How does a small helical protein grip a surface that is part helix and part loop, with charged side chains, nonpolar patches and exposed backbone side by side? Covering the nonpolar parts sheds water favorably, but any polar group buried along with them needs a new partner. That is the problem posed by this site on cytochrome c from Geobacteraceae.

The target sequence is MGAVTLGAALAGCSEESAKTTGSAPPPTASKRGEELFRERCAPCHPDGGNRINPKKTLHARVLADNGIKSAGDIVRVMRKPGPGMTSFDPAAIPDRDATLIAEYVLATFK

The starting design, an 81-residue minibinder, is SNEEIIQKIIILIIPFLYWRKRGNMKMFERHYNEMNISPKEFEEMMKMMEENGEEIFKKYISPKELKELMKMMRKIHKKRQ

Computed backbone of the complex, before any changes:
Amino acid sequence: MGAVTLGAALAGCSEESAKTTGSAPPPTASKRGEELFRERCAPCHPDGGNRINPKKTLHARVLADNGIKSAGDIVRVMRKPGPGMTSFDPAAIPDRDATLIAEYVLATFK
Amino acid sequence: SNEEIIQKIIILIIPFLYWRKRGNMKMFERHYNEMNISPKEFEEMMKMMEENGEEIFKKYISPKELKELMKMMRKIHKKRQ
Repeated sequence: MGAVTLGAALAGCSEESAKTTGSAPPPTASKRGEELFRERCAPCHPDGGNRINPKKTLHARVLADNGIKSAGDIVRVMRKPGPGMTSFDPAAIPDRDATLIAEYVLATFK
Repeated sequence: SNEEIIQKIIILIIPFLYWRKRGNMKMFERHYNEMNISPKEFEEMMKMMEENGEEIFKKYISPKELKELMKMMRKIHKKRQ
């Protein structure tokens, strides 16, 4: 079993993987996030579109053009949206659930 | 303003049609209540839908469906009385 396995293998972790600098981990789409999105967002954002403001879709390029790049950015929009979207306070969607929705959006709509 | 009222109506139309198709009007009622529509806004919205709604909202909802939305809004509003 040996220290060899531990030492040598883990020395490799310093590694090839060091080249992943500057990358945030990819957002993950959870089952809970998907369920919440379908329940709370999909009526207005079917398949990541926007039925009210058709140009303001949830696709990554469009979000980035509007300064929205992280799950935190999406949660902030959910709390204080511009015209055409209703707000979701923490009593309606708690912070943990809002983050799960935001991660689902980022993972799903490219 | 008229634009704010129009936007609020569209924000109701879209979930109304979505949840009506899925047979889940409890979700529409939840959405309606979370919008916190004031009595003044309610009256302005109902007036706009009655007077100009067919033309303004024709790309979102048929006249028959718009009348159904208005009936649902009145029903929910009366429950809160």

All structures and binding changes here are computed predictions rather than experimental observations. Each round edits the best binder so far, called the working design, and is judged against it.

What does I11N do, given that the binder's Ile11 rests against Gly84 and Met85 in a target loop? It is predicted to destabilize the complex. Asn11 only grazes those residues and the target's Ile52 and Thr86, so the amide probably makes a poorer cover for this patch than a branched hydrocarbon.

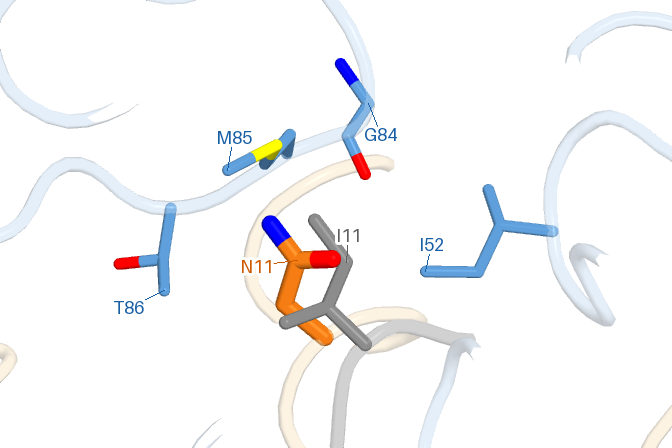
I11N is shown near Ile52, Gly84, Met85 and Thr86, with the old side chain gray, the new one orange and target residues blue. Throughout, dashed lines are the polar contacts of just the one model drawn; only those that persist from model to model count as bonds in the text.

Arg30, in the binder's second helix, forms a salt bridge with the target's Glu39 but lies close to its like-charged Arg40. How does the charge reversal R30E fare? Predicted affinity decreases. Glu30 finds no lasting partner, although the binder's Glu34 gains contact with the target's Phe88. Trading attraction to Glu39 for possible repulsion seems to cost more than the reversal relieves.

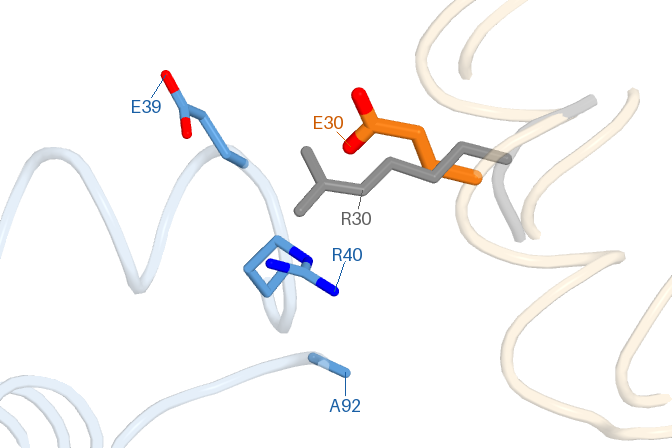
R30E is shown with target residues Glu39, Arg40 and Ala92.

What follows from W19R, which replaces a tryptophan lying against the target's Glu39 and Pro43? Predicted affinity decreases sharply. Arg19 hydrogen-bonds to the Glu39 backbone, but neither it nor the binder's Pro15 now holds Pro43. A broad aromatic face stacks well against proline, and the hydrogen bond is apparently no substitute.

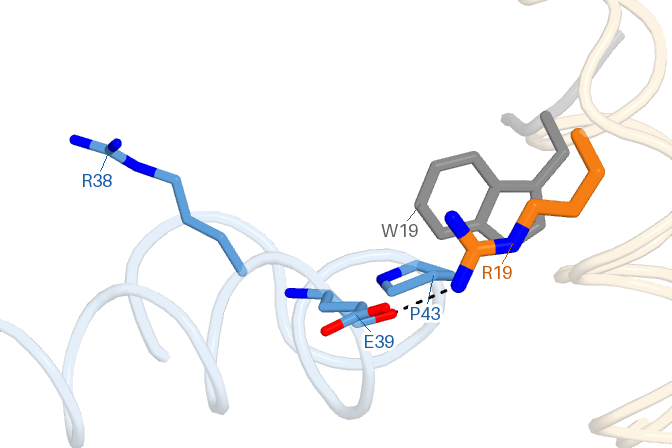
W19R is shown with target residues Arg38, Glu39 and Pro43.

The binder's Ile14 nestles among the target's Cys44, Arg51 and Ile52. What is the effect of I14Q? The edit is predicted to destabilize the complex. Gln14 keeps Arg51 and Ile52 but loses Cys44, suggesting that a flexible, polar side chain fits this spot less well.

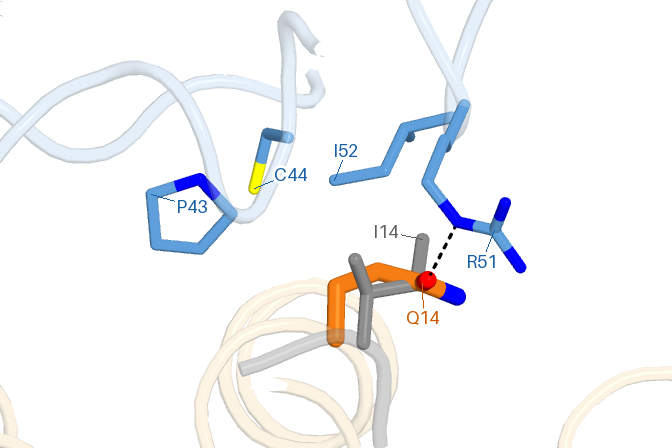
I14Q is shown with target residues Pro43, Cys44, Arg51 and Ile52.

How about M35F, where the binder's methionine just brushes the target's Thr86? A large decrease in affinity is predicted, and the binder can no longer be placed reliably. So light a contact does not explain this; the rigid ring may crowd the interface or disturb the binder's own fold.

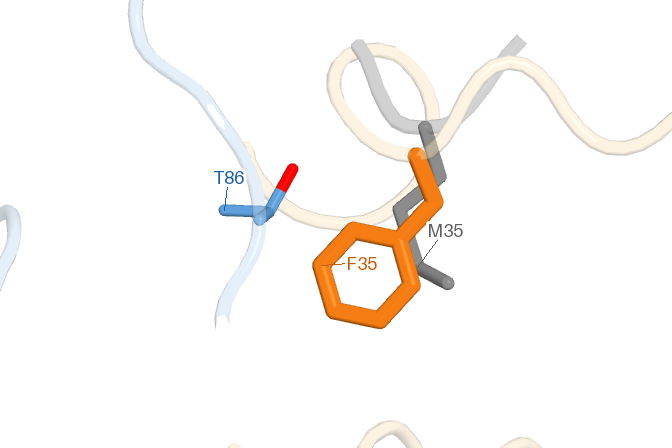
M35F is shown with target residue Thr86.

What happens with I11T/I14W, which changes both the isoleucine against the target's Gly84 and Met85 and the one against its Cys44, Arg51 and Ile52? The pair is predicted to destabilize the complex greatly, leaving no trustworthy binding arrangement. Threonine adds polarity and tryptophan adds considerable bulk, and either could be responsible.

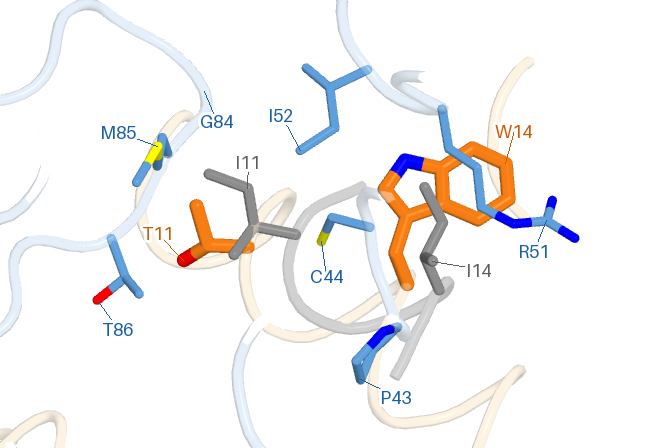
I11T/I14W is shown with target residues Pro43, Cys44, Arg51, Ile52, Gly84, Met85 and Thr86.

The binder's His31 makes only glancing contact with the target's Thr86. Does H31N matter? Predicted affinity decreases. The smaller Asn31 has no persistent target contact. That loss alone is a thin explanation, though asparagine's weak preference for helices may contribute.

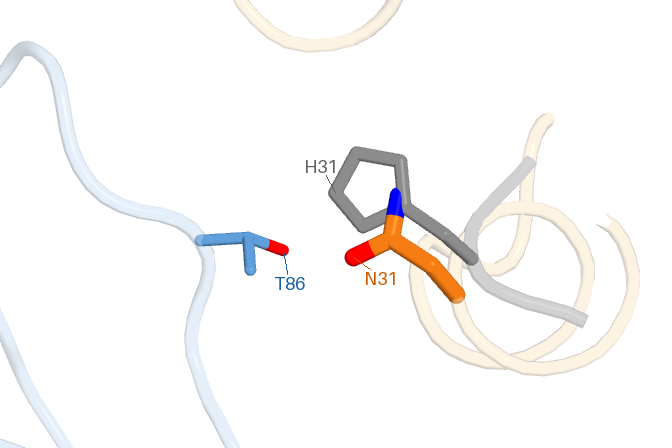
H31N is shown with target residue Thr86.

What does I14D do, placing a negative charge where isoleucine meets the target's Cys44, Arg51 and Ile52? It is predicted to destabilize the complex. Asp14 touches Cys44 and forms a salt bridge with Arg51, and the binder's His31 settles against the target's Thr86, but position 14 loses Ile52. The ion pair probably cannot repay the cost of stripping water from a carboxylate.

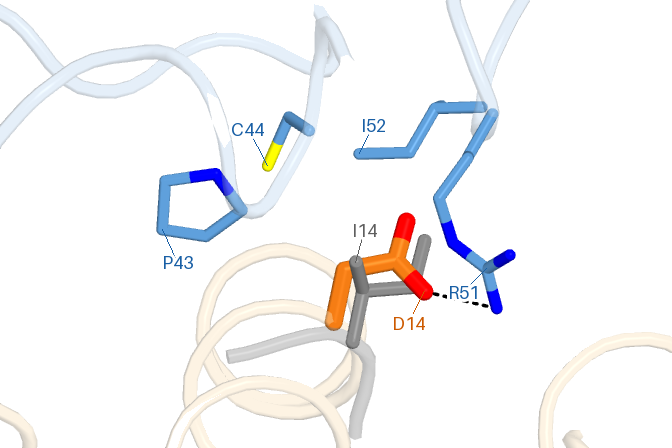
I14D is shown with target residues Pro43, Cys44, Arg51 and Ile52.

Tyr60 sits in a binder loop and has no regular contact with the target. What comes of Y60R? Predicted affinity increases, and this variant becomes the working design. Arg60 lightly touches the target's Arg51 and Ile52. Its long side chain may reach polar backbone there, although such faint contacts leave the reason uncertain.

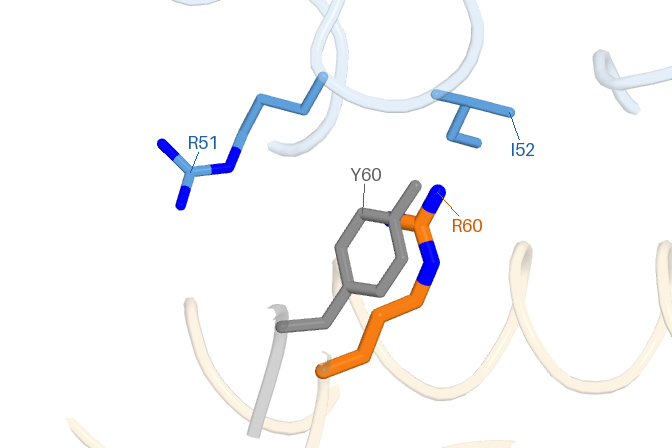
Y60R is shown with target residues Arg51 and Ile52.

Asn52, in the binder's third helix, also lacks a lasting target contact. How does N52K compare? Predicted affinity is essentially unchanged, and the edit is not kept. Lys52 finds no partner either, so the added charge presumably just faces solvent.

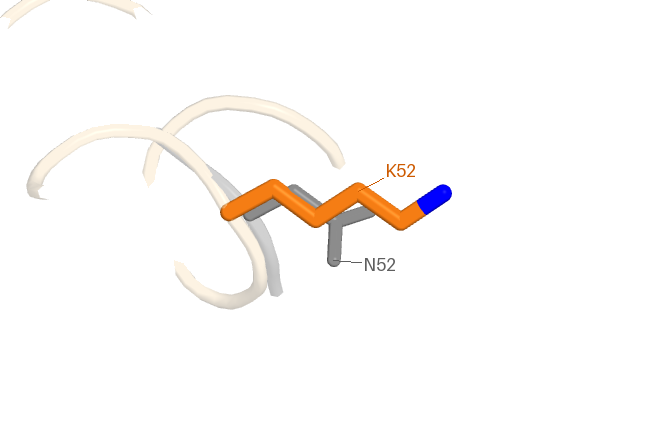
N52K is shown with no target residue near enough to draw.

In the working design, Ile11 still covers the target's Gly84 and Met85, while Ile14 meets its Cys44 and Arg51. What does I11P/I14V do? Together the edits are predicted to destabilize the complex. Val14 keeps both contacts and the binder's Arg60 gains a hydrogen bond to the target's Ile52 backbone, but Pro11 merely skims Ile52 and Gly84. Proline, which can also kink a helix, is the likelier cause, though this round cannot separate the two.

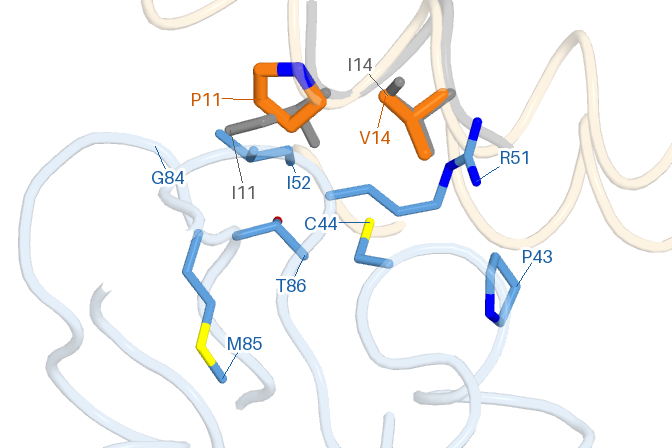
I11P/I14V is shown with target residues Pro43, Cys44, Arg51, Ile52, Gly84, Met85 and Thr86.

Where does I14S/E34S lead, when Ile14 contacts the target's Cys44 and Arg51, and Glu34 pairs with its Arg40 and leans on its Ala92? Predicted affinity decreases steeply. Ser14 retains only Cys44, which the binder's Pro15 loses. Ser34 gives up the salt bridge and only brushes the target's Ser87, Phe88 and Ala92. Nonpolar coverage and charge pairing shrink together, so both may contribute.

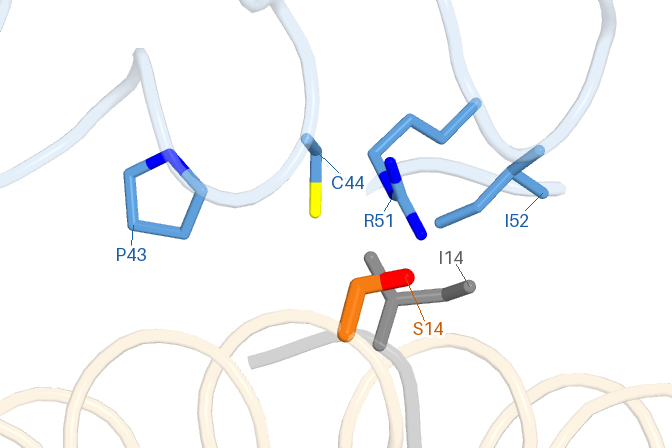
I14S is shown with target residues Pro43, Cys44, Arg51 and Ile52.

The binder's Tyr18 and Trp19 both lie against the target's Pro43, with Trp19 also reaching Glu39. What is the result of Y18L/W19R? The complex is predicted to be strongly destabilized, with no dependable placement of the binder. W19R was already very costly alone, so this says little about leucine at position 18.

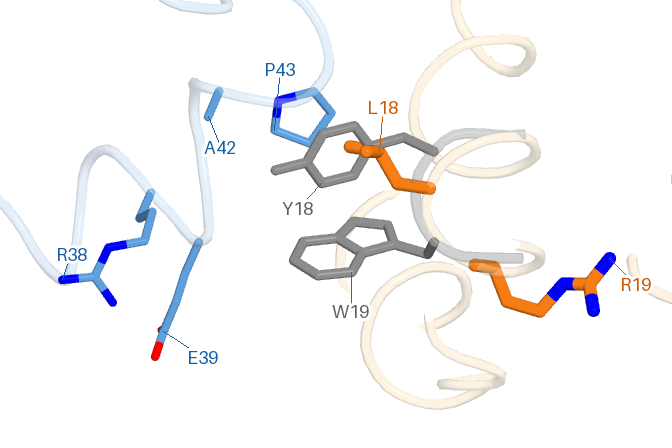
Y18L/W19R, laid onto the earlier design's pose, is shown with target residues Arg38, Glu39, Ala42 and Pro43.

How does W19V fare, putting a small nonpolar residue where tryptophan meets the target's Glu39 and Pro43? Here predicted affinity decreases greatly, and the model settles on no clear binding mode. Taken with the arginine result, this suggests that the position needs the size and flat shape of the ring, beyond simply being nonpolar.

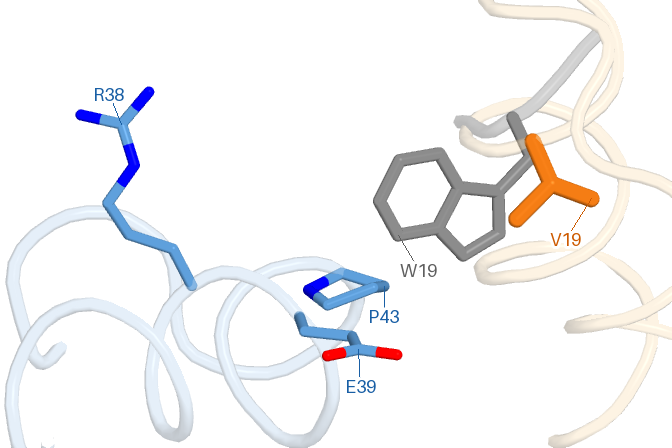
W19V is shown with target residues Arg38, Glu39 and Pro43.

What about P15E/Y18G, given that Pro15 sits against the target's Pro43 and Cys44, and Tyr18 against Pro43? These edits are predicted to destabilize the complex severely, and the binder's position becomes uncertain. One brings charge to a nonpolar contact, while the other removes a ring and may loosen the helix. Their shares cannot be told apart.

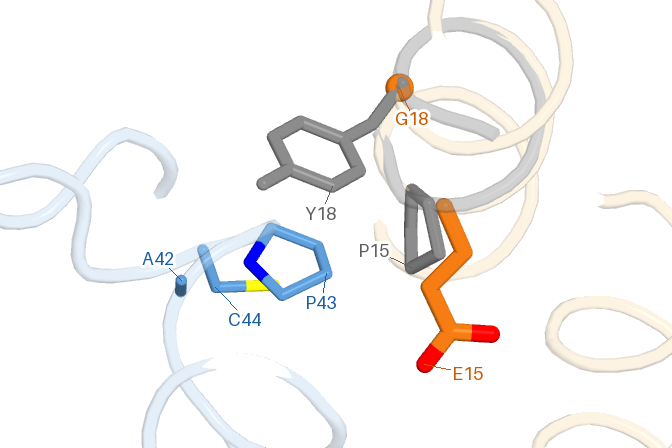
P15E/Y18G, laid onto the earlier design's pose, is shown with target residues Ala42, Pro43 and Cys44.

What does I14V do alone, trimming a carbon from the side chain that meets the target's Cys44 and Arg51? It is predicted to stabilize the complex and joins Y60R in the working design. Val14 keeps both contacts and adds the target's Ile52, whose backbone now takes a hydrogen bond from the binder's Arg60. Valine stays nonpolar, unlike glutamine, aspartate or serine, and its compactness may let the surfaces sit closer. This also points to proline as the liability in I11P/I14V.

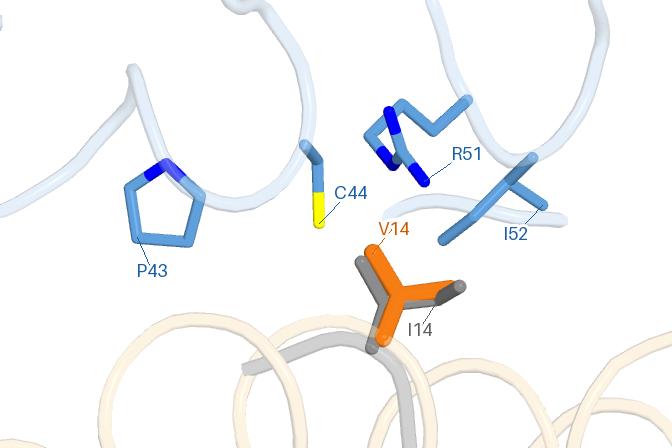
I14V is shown with target residues Pro43, Cys44, Arg51 and Ile52.

With Val14 and Arg60 in place, Trp19 still lies against the target's Glu39 and Pro43. How does W19R fare in this setting? A large decrease in affinity is again predicted, with no reliable bound arrangement. The gains elsewhere apparently cannot make up for the missing ring.

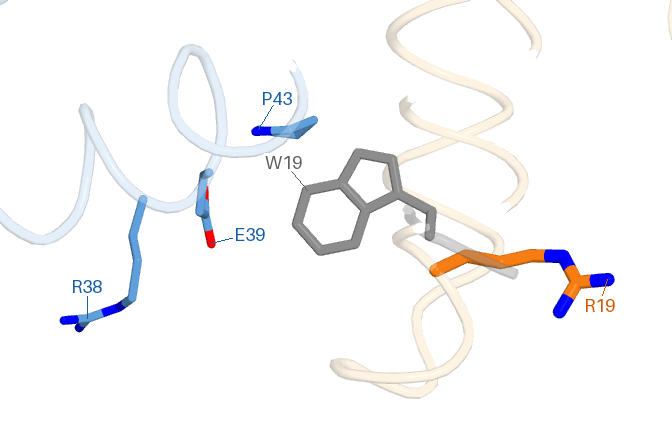
W19R is shown with target residues Arg38, Glu39 and Pro43.

The binder's Gln7 now only skirts the target's Ile52, Pro83 and Gly84. What does shortening it by Q7N achieve? Predicted affinity stays about level, so the working design retains glutamine. Asn7 grazes Pro83 alone, suggesting that these peripheral contacts contribute little.

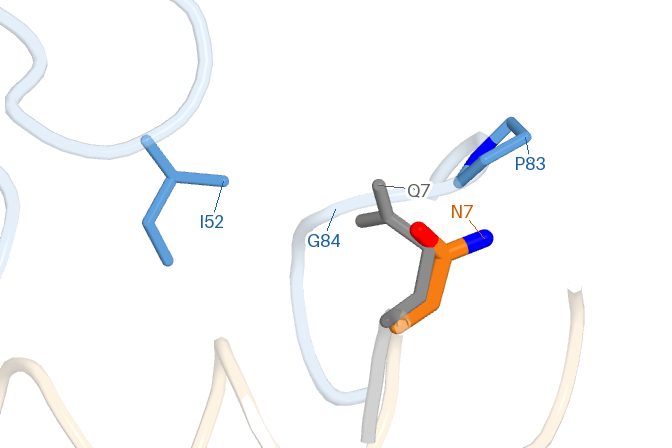
Q7N is shown with target residues Ile52, Pro83 and Gly84.

Glu34 forms a salt bridge with the target's Arg40 and touches its Ala92, while Asn36, in a binder loop, has no stable partner. What follows from E34D/N36R? The pair is predicted to stabilize the complex and is carried forward. Asp34 preserves both interactions, Arg36 adds a salt bridge with the target's Asp89, and the binder's Met27 gains contact with the target's Glu39. The added ion pair is a plausible reason, but neither edit is tested alone.

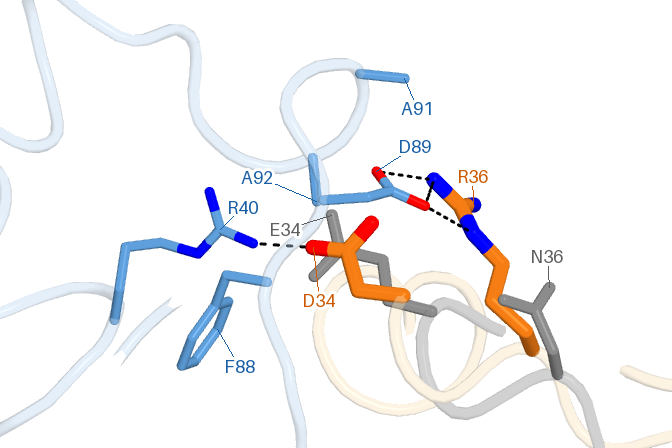
E34D/N36R is shown with target residues Arg40, Phe88, Asp89, Ala91 and Ala92.

The best design overall therefore carries I14V/E34D/N36R/Y60R. Its predicted affinity is far higher than that of the start, and its interface is modelled with confidence.

The final sequence is SNEEIIQKIIILIVPFLYWRKRGNMKMFERHYNDMRISPKEFEEMMKMMEENGEEIFKKRISPKELKELMKMMRKIHKKRQ

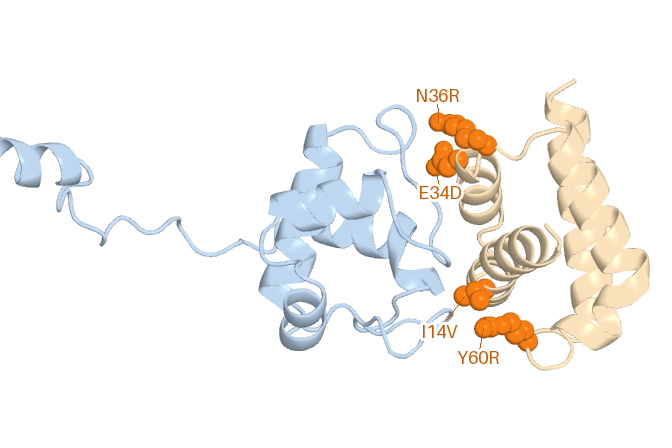
The whole final complex is shown with the target pale blue, the binder pale orange and the side chains that differ from the start as orange spheres.

For this target, the predictions favor a nonpolar stripe along the binder's first helix. Trp19 supplies a large aromatic face against the target's Glu39 and Pro43, supported by the binder's Pro15 and Tyr18, which are tested only in combinations. Position 14 does best with compact valine among the target's Cys44, Arg51 and Ile52, and position 11 with isoleucine over the target's Gly84 to Thr86 loop.

Around that stripe, the predictions favor charged side chains with partners in reach: an acid at binder position 34 for the target's Arg40, arginine at 36 for its Asp89, and arginine at 60, which in the final model hydrogen-bonds to its Arg51 backbone. They also favor keeping the binder's His31, Met35 and Arg30, although Arg30 ends up against the target's Arg40 without its original salt bridge. They disfavor polar residues at binder positions 11 and 14, proline at 11, an acid at 30, phenylalanine at 35 and, most consistently, giving up the tryptophan at 19.